# Mutations of a minibinder against a bacterial PqqD family protein

Target, a bacterial PqqD family protein: MEVNLNPTEARVNIPGDVLFHELDGEAVLLNLQTGKYFGLDPMGTRIWQYLVEYGSPGTVYNKLLEEYDVDAERLRADLLALVDQLEAHGLIRLDPSLDNHESKA

Starting binder, 89 residues: NNEEEIEELEEEIEFLLILLVYNYRAYRRKKEEKGEEEEVEEVYLNGFGFFGIEGDDDDDEELSRYLKEMKELVERIAEKFRLLKELQQ

The two are predicted to dock like this:
Amino acid sequence: MEVNLNPTEARVNIPGDVLFHELDGEAVLLNLQTGKYFGLDPMGTRIWQYLVEYGSPGTVYNKLLEEYDVDAERLRADLLALVDQLEAHGLIRLDPSLDNHESKA
Amino acid sequence: NNEEEIEELEEEIEFLLILLVYNYRAYRRKKEEKGEEEEVEEVYLNGFGFFGIEGDDDDDEELSRYLKEMKELVERIAEKFRLLKELQQ
């Protein structure tokens, strides 16, 4: 069965009030609804960019395994923890994988 | 039509975000120089840094100035973003 990555059933969506900017491998996320902002180091920045691009934490996990020499179980745990924190702060939203409303903008 | 105004606001927002990142990095480095590593800490992931910036005042005059500048930048970004959303309706 699936290798403990049930988030492959979720789609990542970025709320319209969340702003991101990267500079020199670090980044800032700003939640305009709350007025709070957060820093990302280089790895966190890469993970954010992958979450935006692929929309699937499972896909991001596989990409990171291909790019970095890291322990698979550790990466899985750390990635899921980061995703949980991003959601808790309103920086992403996780939706069921049955997203038939994905529209071209 | 609002295409040119939208582009200008997007560019302005991007510029302000660049300034915000610069001020954030300067603030972090100054905190580290003073041995105050606690407030801008990596809360969850060693190597996957993600941390909130809290507080809007500090006894150190230089750190307080960075916090004020970042707060002002965030307010300017929020205002321009609001205008952008009005144009995109």
């Amino acid at each position: 069965m699936e290798v403990n990555l049930n988030p492959t059933e979720a789609r990542v969506n970025i709320p319209g009030d969340v702003l991101f900017h990267e500079l020199d491998g670090e980044a800032v996320l700003l939640n305009l609804q709350t007025g709070k902002y957060f820093g990302l180091d280089p790895m966190g920045t890469r993970i954010w960019q992958y979450l935006v691009e692929y929309g699937s934490p499972g896909t991001v996990y596989n990409k990171l395994l291909e790019e970095y020499d890291v322990d698979a179980e550790r990466l899985r745990a750390d990635l899921l923890a980061l995703v949980d924190q991003l959601e808790a702060h309103g920086l992403i939203r996780l939706d069921p994988s049955l997203d038939n409303h994905e529209s071209k903008a | 039509n609002n295409e040119e105004e939208i582009e200008e606001l997007e560019e302005e927002i991007e510029f302000l975000l660049i300034l915000l990142v610069y001020n954030y990095r300067a603030y972090r480095r100054k905190k580290e120089e003073k041995g105050e590593e606690e407030e801008v800490e990596e809360v969850y992931l060693n190597g996957f840094g993600f941390f909130g910036i809290e507080g809007d005042d500090d006894d150190d005059e230089e750190l307080s100035r960075y916090l004020k500048e970042m707060k002002e930048l965030v307010e300017r970004i929020a205002e321009k973003f609001r205008l952008l959303k009005e144009l995109q309706q």

The site spans target strands and adjoining helices. Binder helices 1 and 3 cover target His21, Leu23, Val28, Leu30 and Tyr37, while a binder loop hydrogen-bonds along the backbone of target Tyr37, Gly39 and Asp41. All structures and mutational effects are inferred from computer predictions, not measured. Each design is compared with the baseline, the best sequence so far. Residues belong to the binder unless marked as the target's.

Design 1. Glu42→Ser + Phe51→Ile changes loop residues: Glu42 has no stable contact, and Phe51 pairs its backbone with target Gly39. The design scores level with the baseline and is set aside. Ile51 keeps the pairing, which evidently needs no aromatic ring.

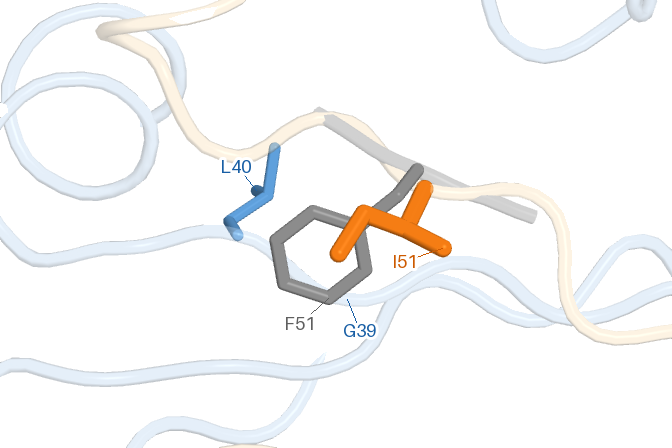
Phe51→Ile beside target Gly39 and Leu40, with the old side chain gray, the new one orange and target residues blue. Throughout, dashed lines are the polar contacts of just the one model drawn; only those that persist from model to model count as bonds in the text.

Design 2. Leu17→Thr + Gly49→Asn alters a helix 1 contact with target His21 and a loop residue hydrogen-bonded to target Asp41. The calculation disfavors the pair. Both contacts persist, leaving the decline unexplained, although threonine offers less nonpolar surface and asparagine restricts the backbone more than glycine.

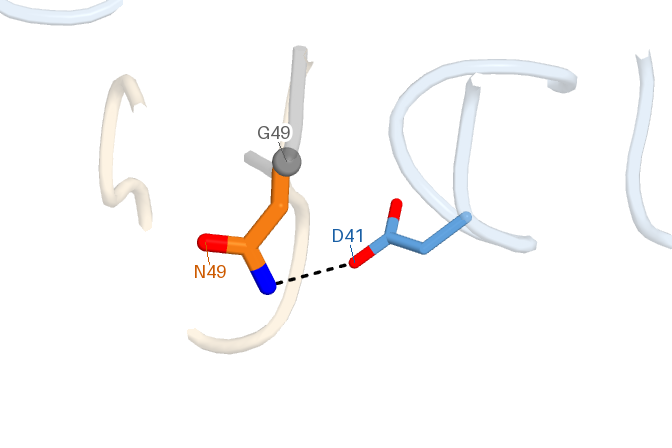
Gly49→Asn beside target Asp41.

Design 3. Ile18→Met + Ile77→Met replaces side chains resting on target His21 and Leu30, respectively. The calculation is indifferent, and the baseline stands. Each methionine keeps its partner, suggesting that either hydrophobic shape serves.

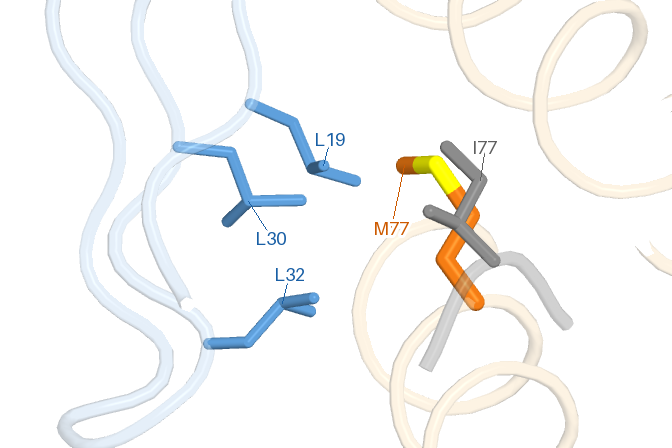
Ile77→Met with target Leu19, Leu30 and Leu32.

Design 4. Ile13→Leu + Leu20→Tyr + Ile53→Tyr affects residues that respectively graze target Leu19, pack against target Val28 and Tyr37, and lie along that tyrosine. The design scores below the baseline. Leu13 loses contact, while both new tyrosines keep their partners; their bulk may fit this surface poorly.

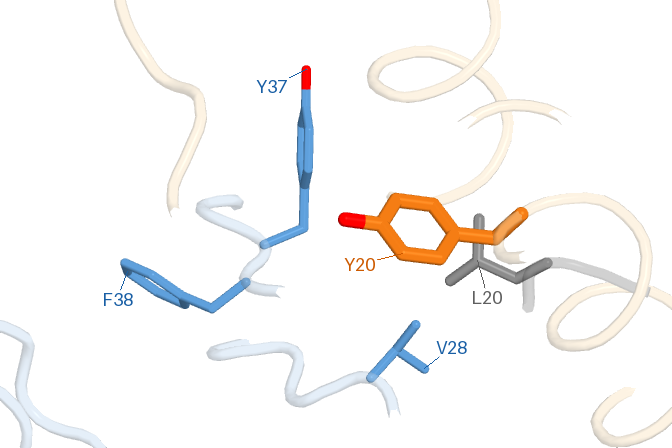
Leu20→Tyr with target Val28, Tyr37 and Phe38.

Design 5. Arg25→Ser + Phe51→Met changes a salt-bridge partner of target Asp24 and the residue paired with target Gly39. The pair is predicted to stabilize the complex and enters the baseline. Ser25 hydrogen-bonds to target Glu26, Met51 retains the backbone pairing, and Val21 gains target His21. A shorter residue 25 may let helix 1 settle better, but neither mutation is isolated.

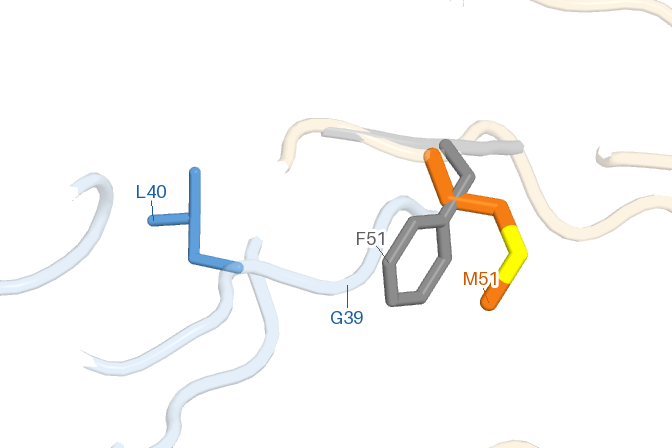
Phe51→Met beside target Gly39 and Leu40.

Design 6. Phe48→Gln + Phe81→Tyr alters rings contacting the target helices (including Met43, Ile47 and Leu75) and target Leu19 and Leu32, respectively. The prediction is essentially unchanged, as is the baseline. Gln48 loses its contacts, whereas Tyr81 keeps both leucines and hydrogen-bonds to the backbone of target Gly16. The effects may cancel, or both may be small.

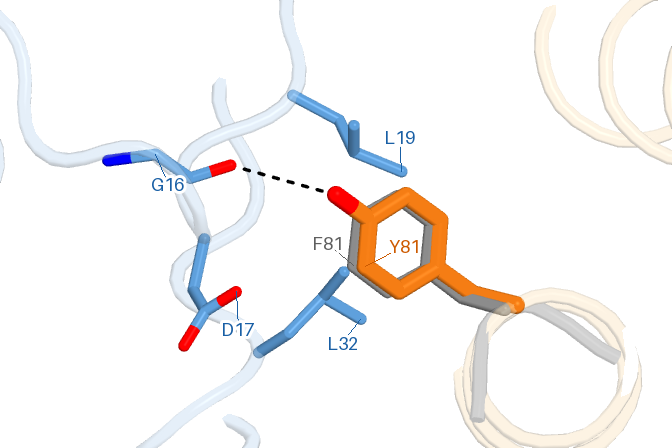
Phe81→Tyr with target Gly16, Asp17, Leu19 and Leu32.

Design 7. Tyr24→Phe + Phe81→Trp exchanges rings lying on target Val28, Gly39 and Leu40, and on target Leu19 and Leu32. The design scores above the baseline and replaces it. Both rings keep their partners, though Phe48 loses contacts. Removing a hydroxyl from nonpolar surroundings could help, as could covering the leucines with a broader ring.

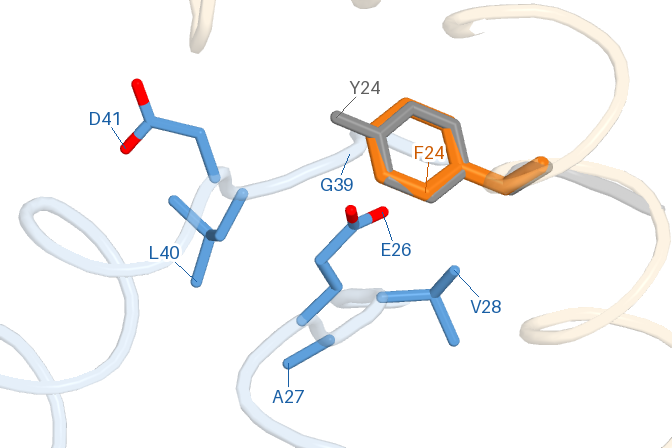
Tyr24→Phe with target Val28, Gly39, Leu40 and neighbors.

Design 8. Leu17→Lys + Ser25→Gln changes the residues touching target His21 and Glu26, respectively. The calculation strongly disfavors it. Lys17 reaches target Leu19 as well as His21, while Gln25 shifts its hydrogen bond to the backbone of target Leu23. Placing a charge against nonpolar surface is a plausible cost, as is losing the serine's bond.

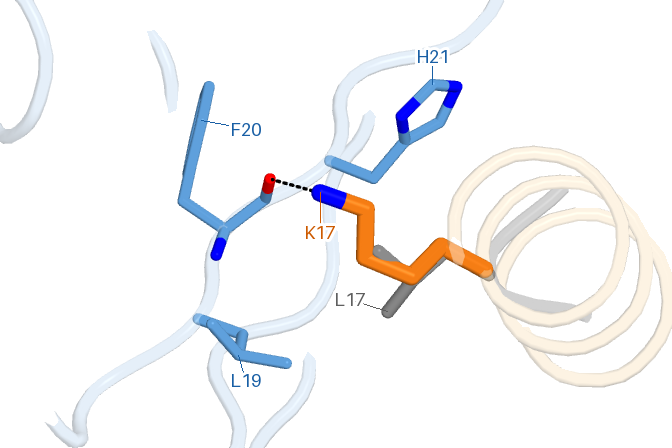
Leu17→Lys with target Leu19, Phe20 and His21.

Design 9. Phe24→Tyr + Arg28→Lys + Trp81→Tyr revisits those two rings and alters a salt-bridge partner of target Glu26. This is predicted to destabilize the complex. Lys28 keeps the bridge and Tyr81 again bonds to target Gly16, but Tyr24 lacks contact with target Leu40. The result fits a preference for Phe24, Trp81 or both.

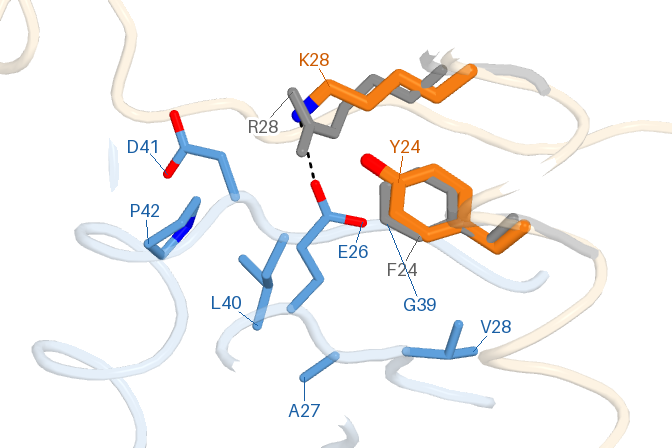
Phe24→Tyr and Arg28→Lys with target Glu26, Val28, Gly39 and Leu40.

Design 10. Ile13→Leu + Leu17→Phe + Val40→Thr changes a marginal neighbor of target Leu19, a contact with target His21 and a noncontacting loop residue. It scores below the baseline. Phe17 adds target Leu19 and Leu30, so wider contact does not guarantee a gain; the ring may crowd the interface.

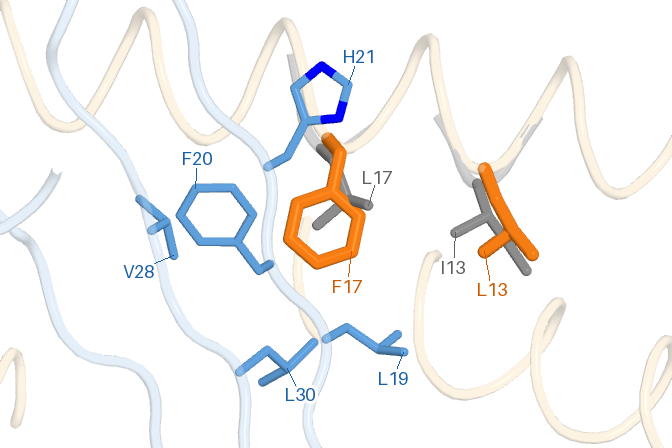
Leu17→Phe and Ile13→Leu with target Leu19, His21, Val28 and Leu30.

Design 11. In Ile18→Leu + Glu42→Arg + Ala78→Val, the original residues respectively touch target His21, lack a partner and graze target Leu32. The combination is disfavored. Leu18 adds target Leu23 and the other two gain nothing, so the contacts offer no clear cause.

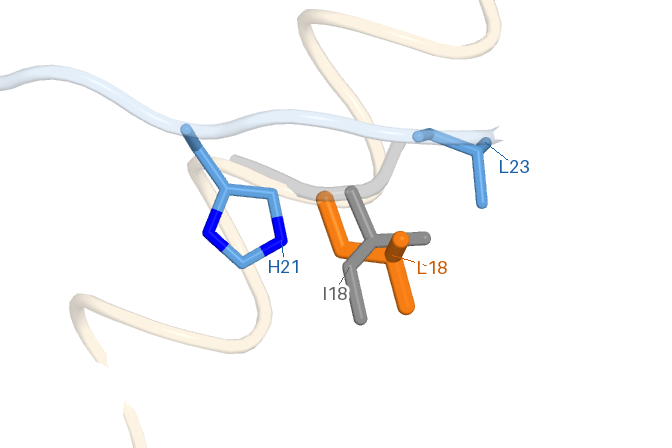
Ile18→Leu with target His21 and Leu23.

Design 12. Arg28→Gln + Glu41→Ile + Phe48→Val replaces the salt-bridge partner of target Glu26 and two residues without stable contacts in this baseline. The design scores far below the baseline. None of the replacements engages the target, and Phe24 loses target Leu40. The missing bridge probably contributes, though the binder's own fold may also suffer.

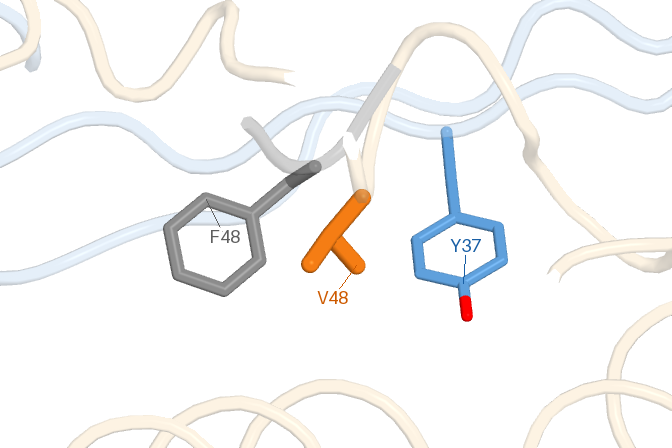
Phe48→Val with target Tyr37, the old binder overlaid on the new pose.

Design 13. Tyr44→Arg + Met51→Phe + Met70→Ile changes a contact with target Asp41 and two with target Tyr37, that of Met51 being faint. The mutations are predicted to destabilize the complex. Phe51 pairs with target Gly39 and Ile70 keeps its partner, but Arg44 makes no stable contact and Phe24 loses target Leu40. Those losses may be responsible.

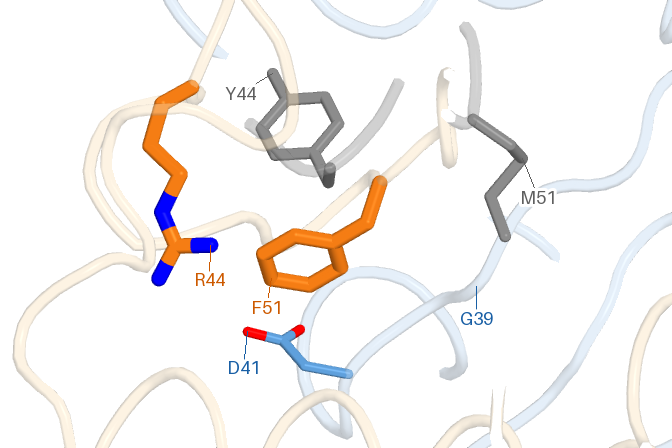
Met51→Phe and Tyr44→Arg with target Gly39 and Asp41, the old binder overlaid on the new pose.

Design 14. Leu20→Tyr + Glu42→Ala + Asn46→Val alters a contact with target Val28 and two noncontacting positions. The calculation strongly disfavors it and yields no reliable binding arrangement. New contacts cannot be assigned, but Tyr20 also appears in the disfavored design 4, hinting at limited room there.

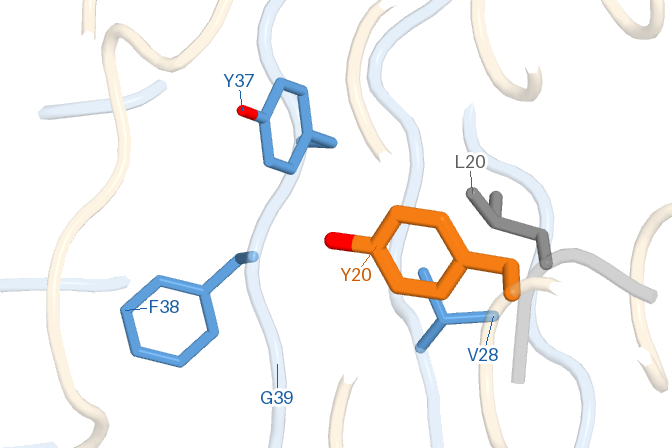
Leu20→Tyr with target Val28, Tyr37, Phe38 and Gly39.

Design 15. Val21→Met + Leu45→Glu changes a residue nestled among target His21, Leu23, Ala27 and Val28, and one without a stable partner. It scores below the baseline. Met21 adds target Glu22, but Ser25 and Arg28 both lose target Glu26, suggesting that the longer side chain may displace helix 1.

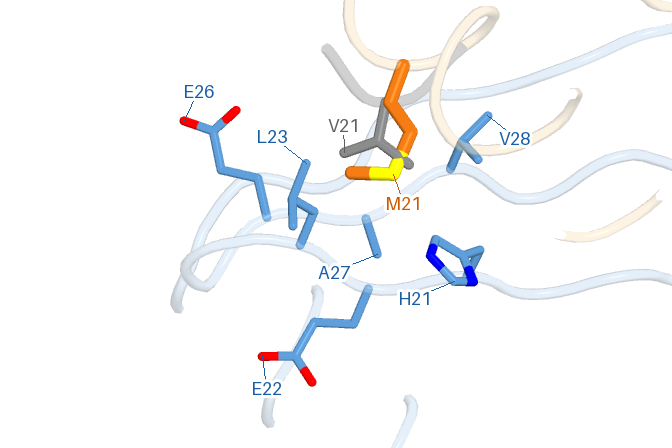
Val21→Met with target His21, Glu22, Leu23, Glu26, Ala27 and Val28.

Design 16. Phe24→Val + Ser25→Ala + Ile77→Tyr replaces the ring over target Val28, Gly39 and Leu40, a hydrogen-bond partner of target Glu26, and a contact with target Leu30. It is predicted to destabilize the complex greatly, and the binder's placement becomes uncertain. Removing both ring and hydroxyl may deprive helix 1 of anchors, though Tyr77 could also interfere.

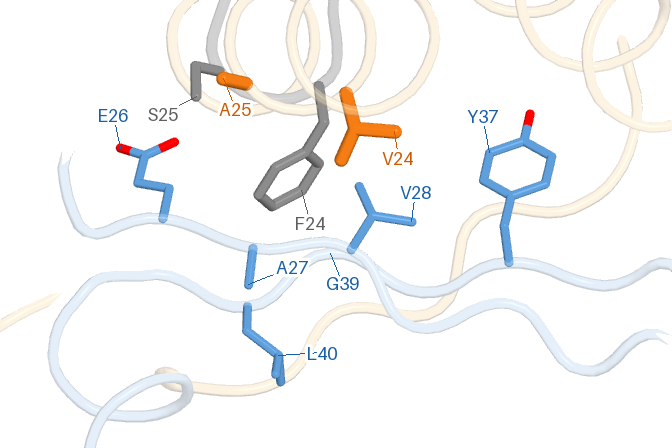
Phe24→Val and Ser25→Ala with target Glu26, Val28, Gly39 and Leu40.

Design 17. Asn1→Ser + Gly47→Lys + Gly52→Asp changes three residues without stable target contacts. The calculation favors it, and all three join the baseline. Lys47 forms a salt bridge with target Asp78, Asp52 rests against target Phe38, and Tyr44 gains target Ala81 and Gln85; Ser1 stays clear. Better seating of helix 2 on the target helices is a plausible explanation.

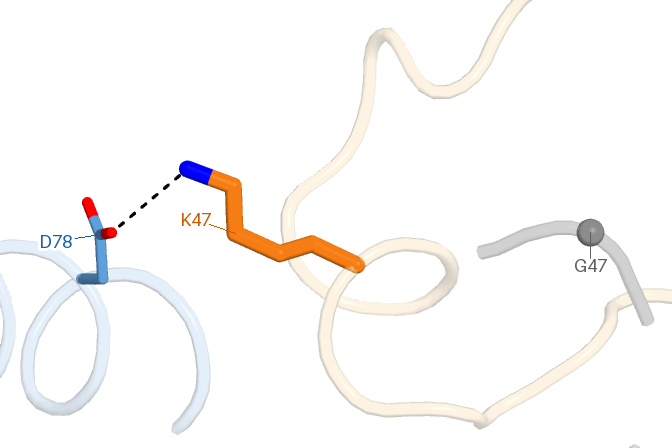
Gly47→Lys with target Asp78, the old binder overlaid on the new pose.

Design 18. Ser25→Ala + Val43→Ala trims a hydrogen-bond partner of target Glu26 and a faint contact with target Gln85. The design scores below the baseline. Ala25 only brushes the glutamate, Ala43 loses contact, and Tyr44 leaves target Asp78, Ala81 and Leu82. Either the lost hydroxyl or the reduced packing could account for this.

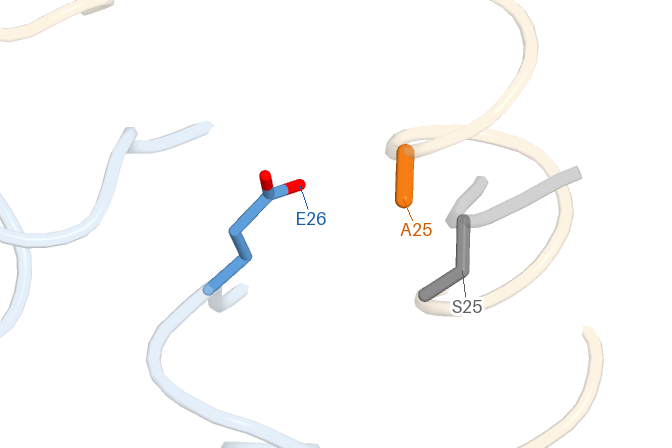
Ser25→Ala beside target Glu26.

Design 17 is the best overall, scoring far above the start with a confidently predicted interface. It carries Asn1→Ser + Tyr24→Phe + Arg25→Ser + Gly47→Lys + Phe51→Met + Gly52→Asp + Phe81→Trp.

Final binder: SNEEEIEELEEEIEFLLILLVYNFSAYRRKKEEKGEEEEVEEVYLNKFGFMDIEGDDDDDEELSRYLKEMKELVERIAEKWRLLKELQQ

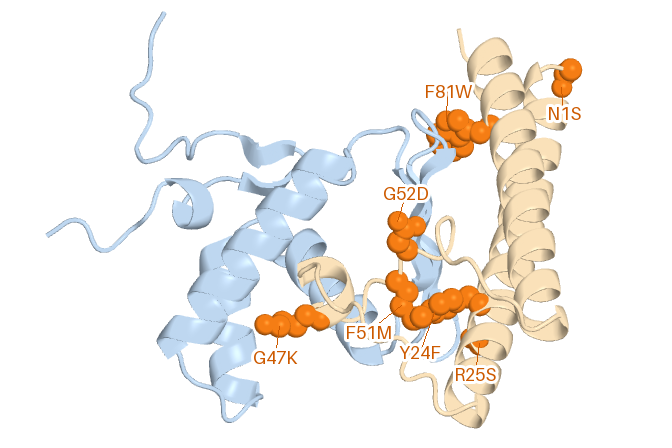
The final complex, with the target pale blue, the binder pale orange and side chains that differ from the start as orange spheres.

Because every design combines mutations, preferences at single positions remain inferences. The predictions favor modest aliphatic side chains at binder positions 17, 18, 20 and 21, covering target His21, Leu23, Val28 and Leu30. They favor phenylalanine at 24, over target Gly39 and Leu40, and tryptophan at 81, over target Leu19 and Leu32. In the final model, Gly49 and Met51 pair with the target backbone, while Tyr44, Leu45, Phe48 and the unvaried Phe50 cover nonpolar surface around target Leu82.

The favored polar contacts address the target's acidic residues: a small hydrogen-bond donor at 25 and a positive charge at 28 for target Glu26, and lysine at 47 for target Asp78. The calculations advise against a charged, polar or aromatic residue at 17, extra bulk at 20 or 21, shrinking the ring at 24, and giving up the bonds to target Glu26.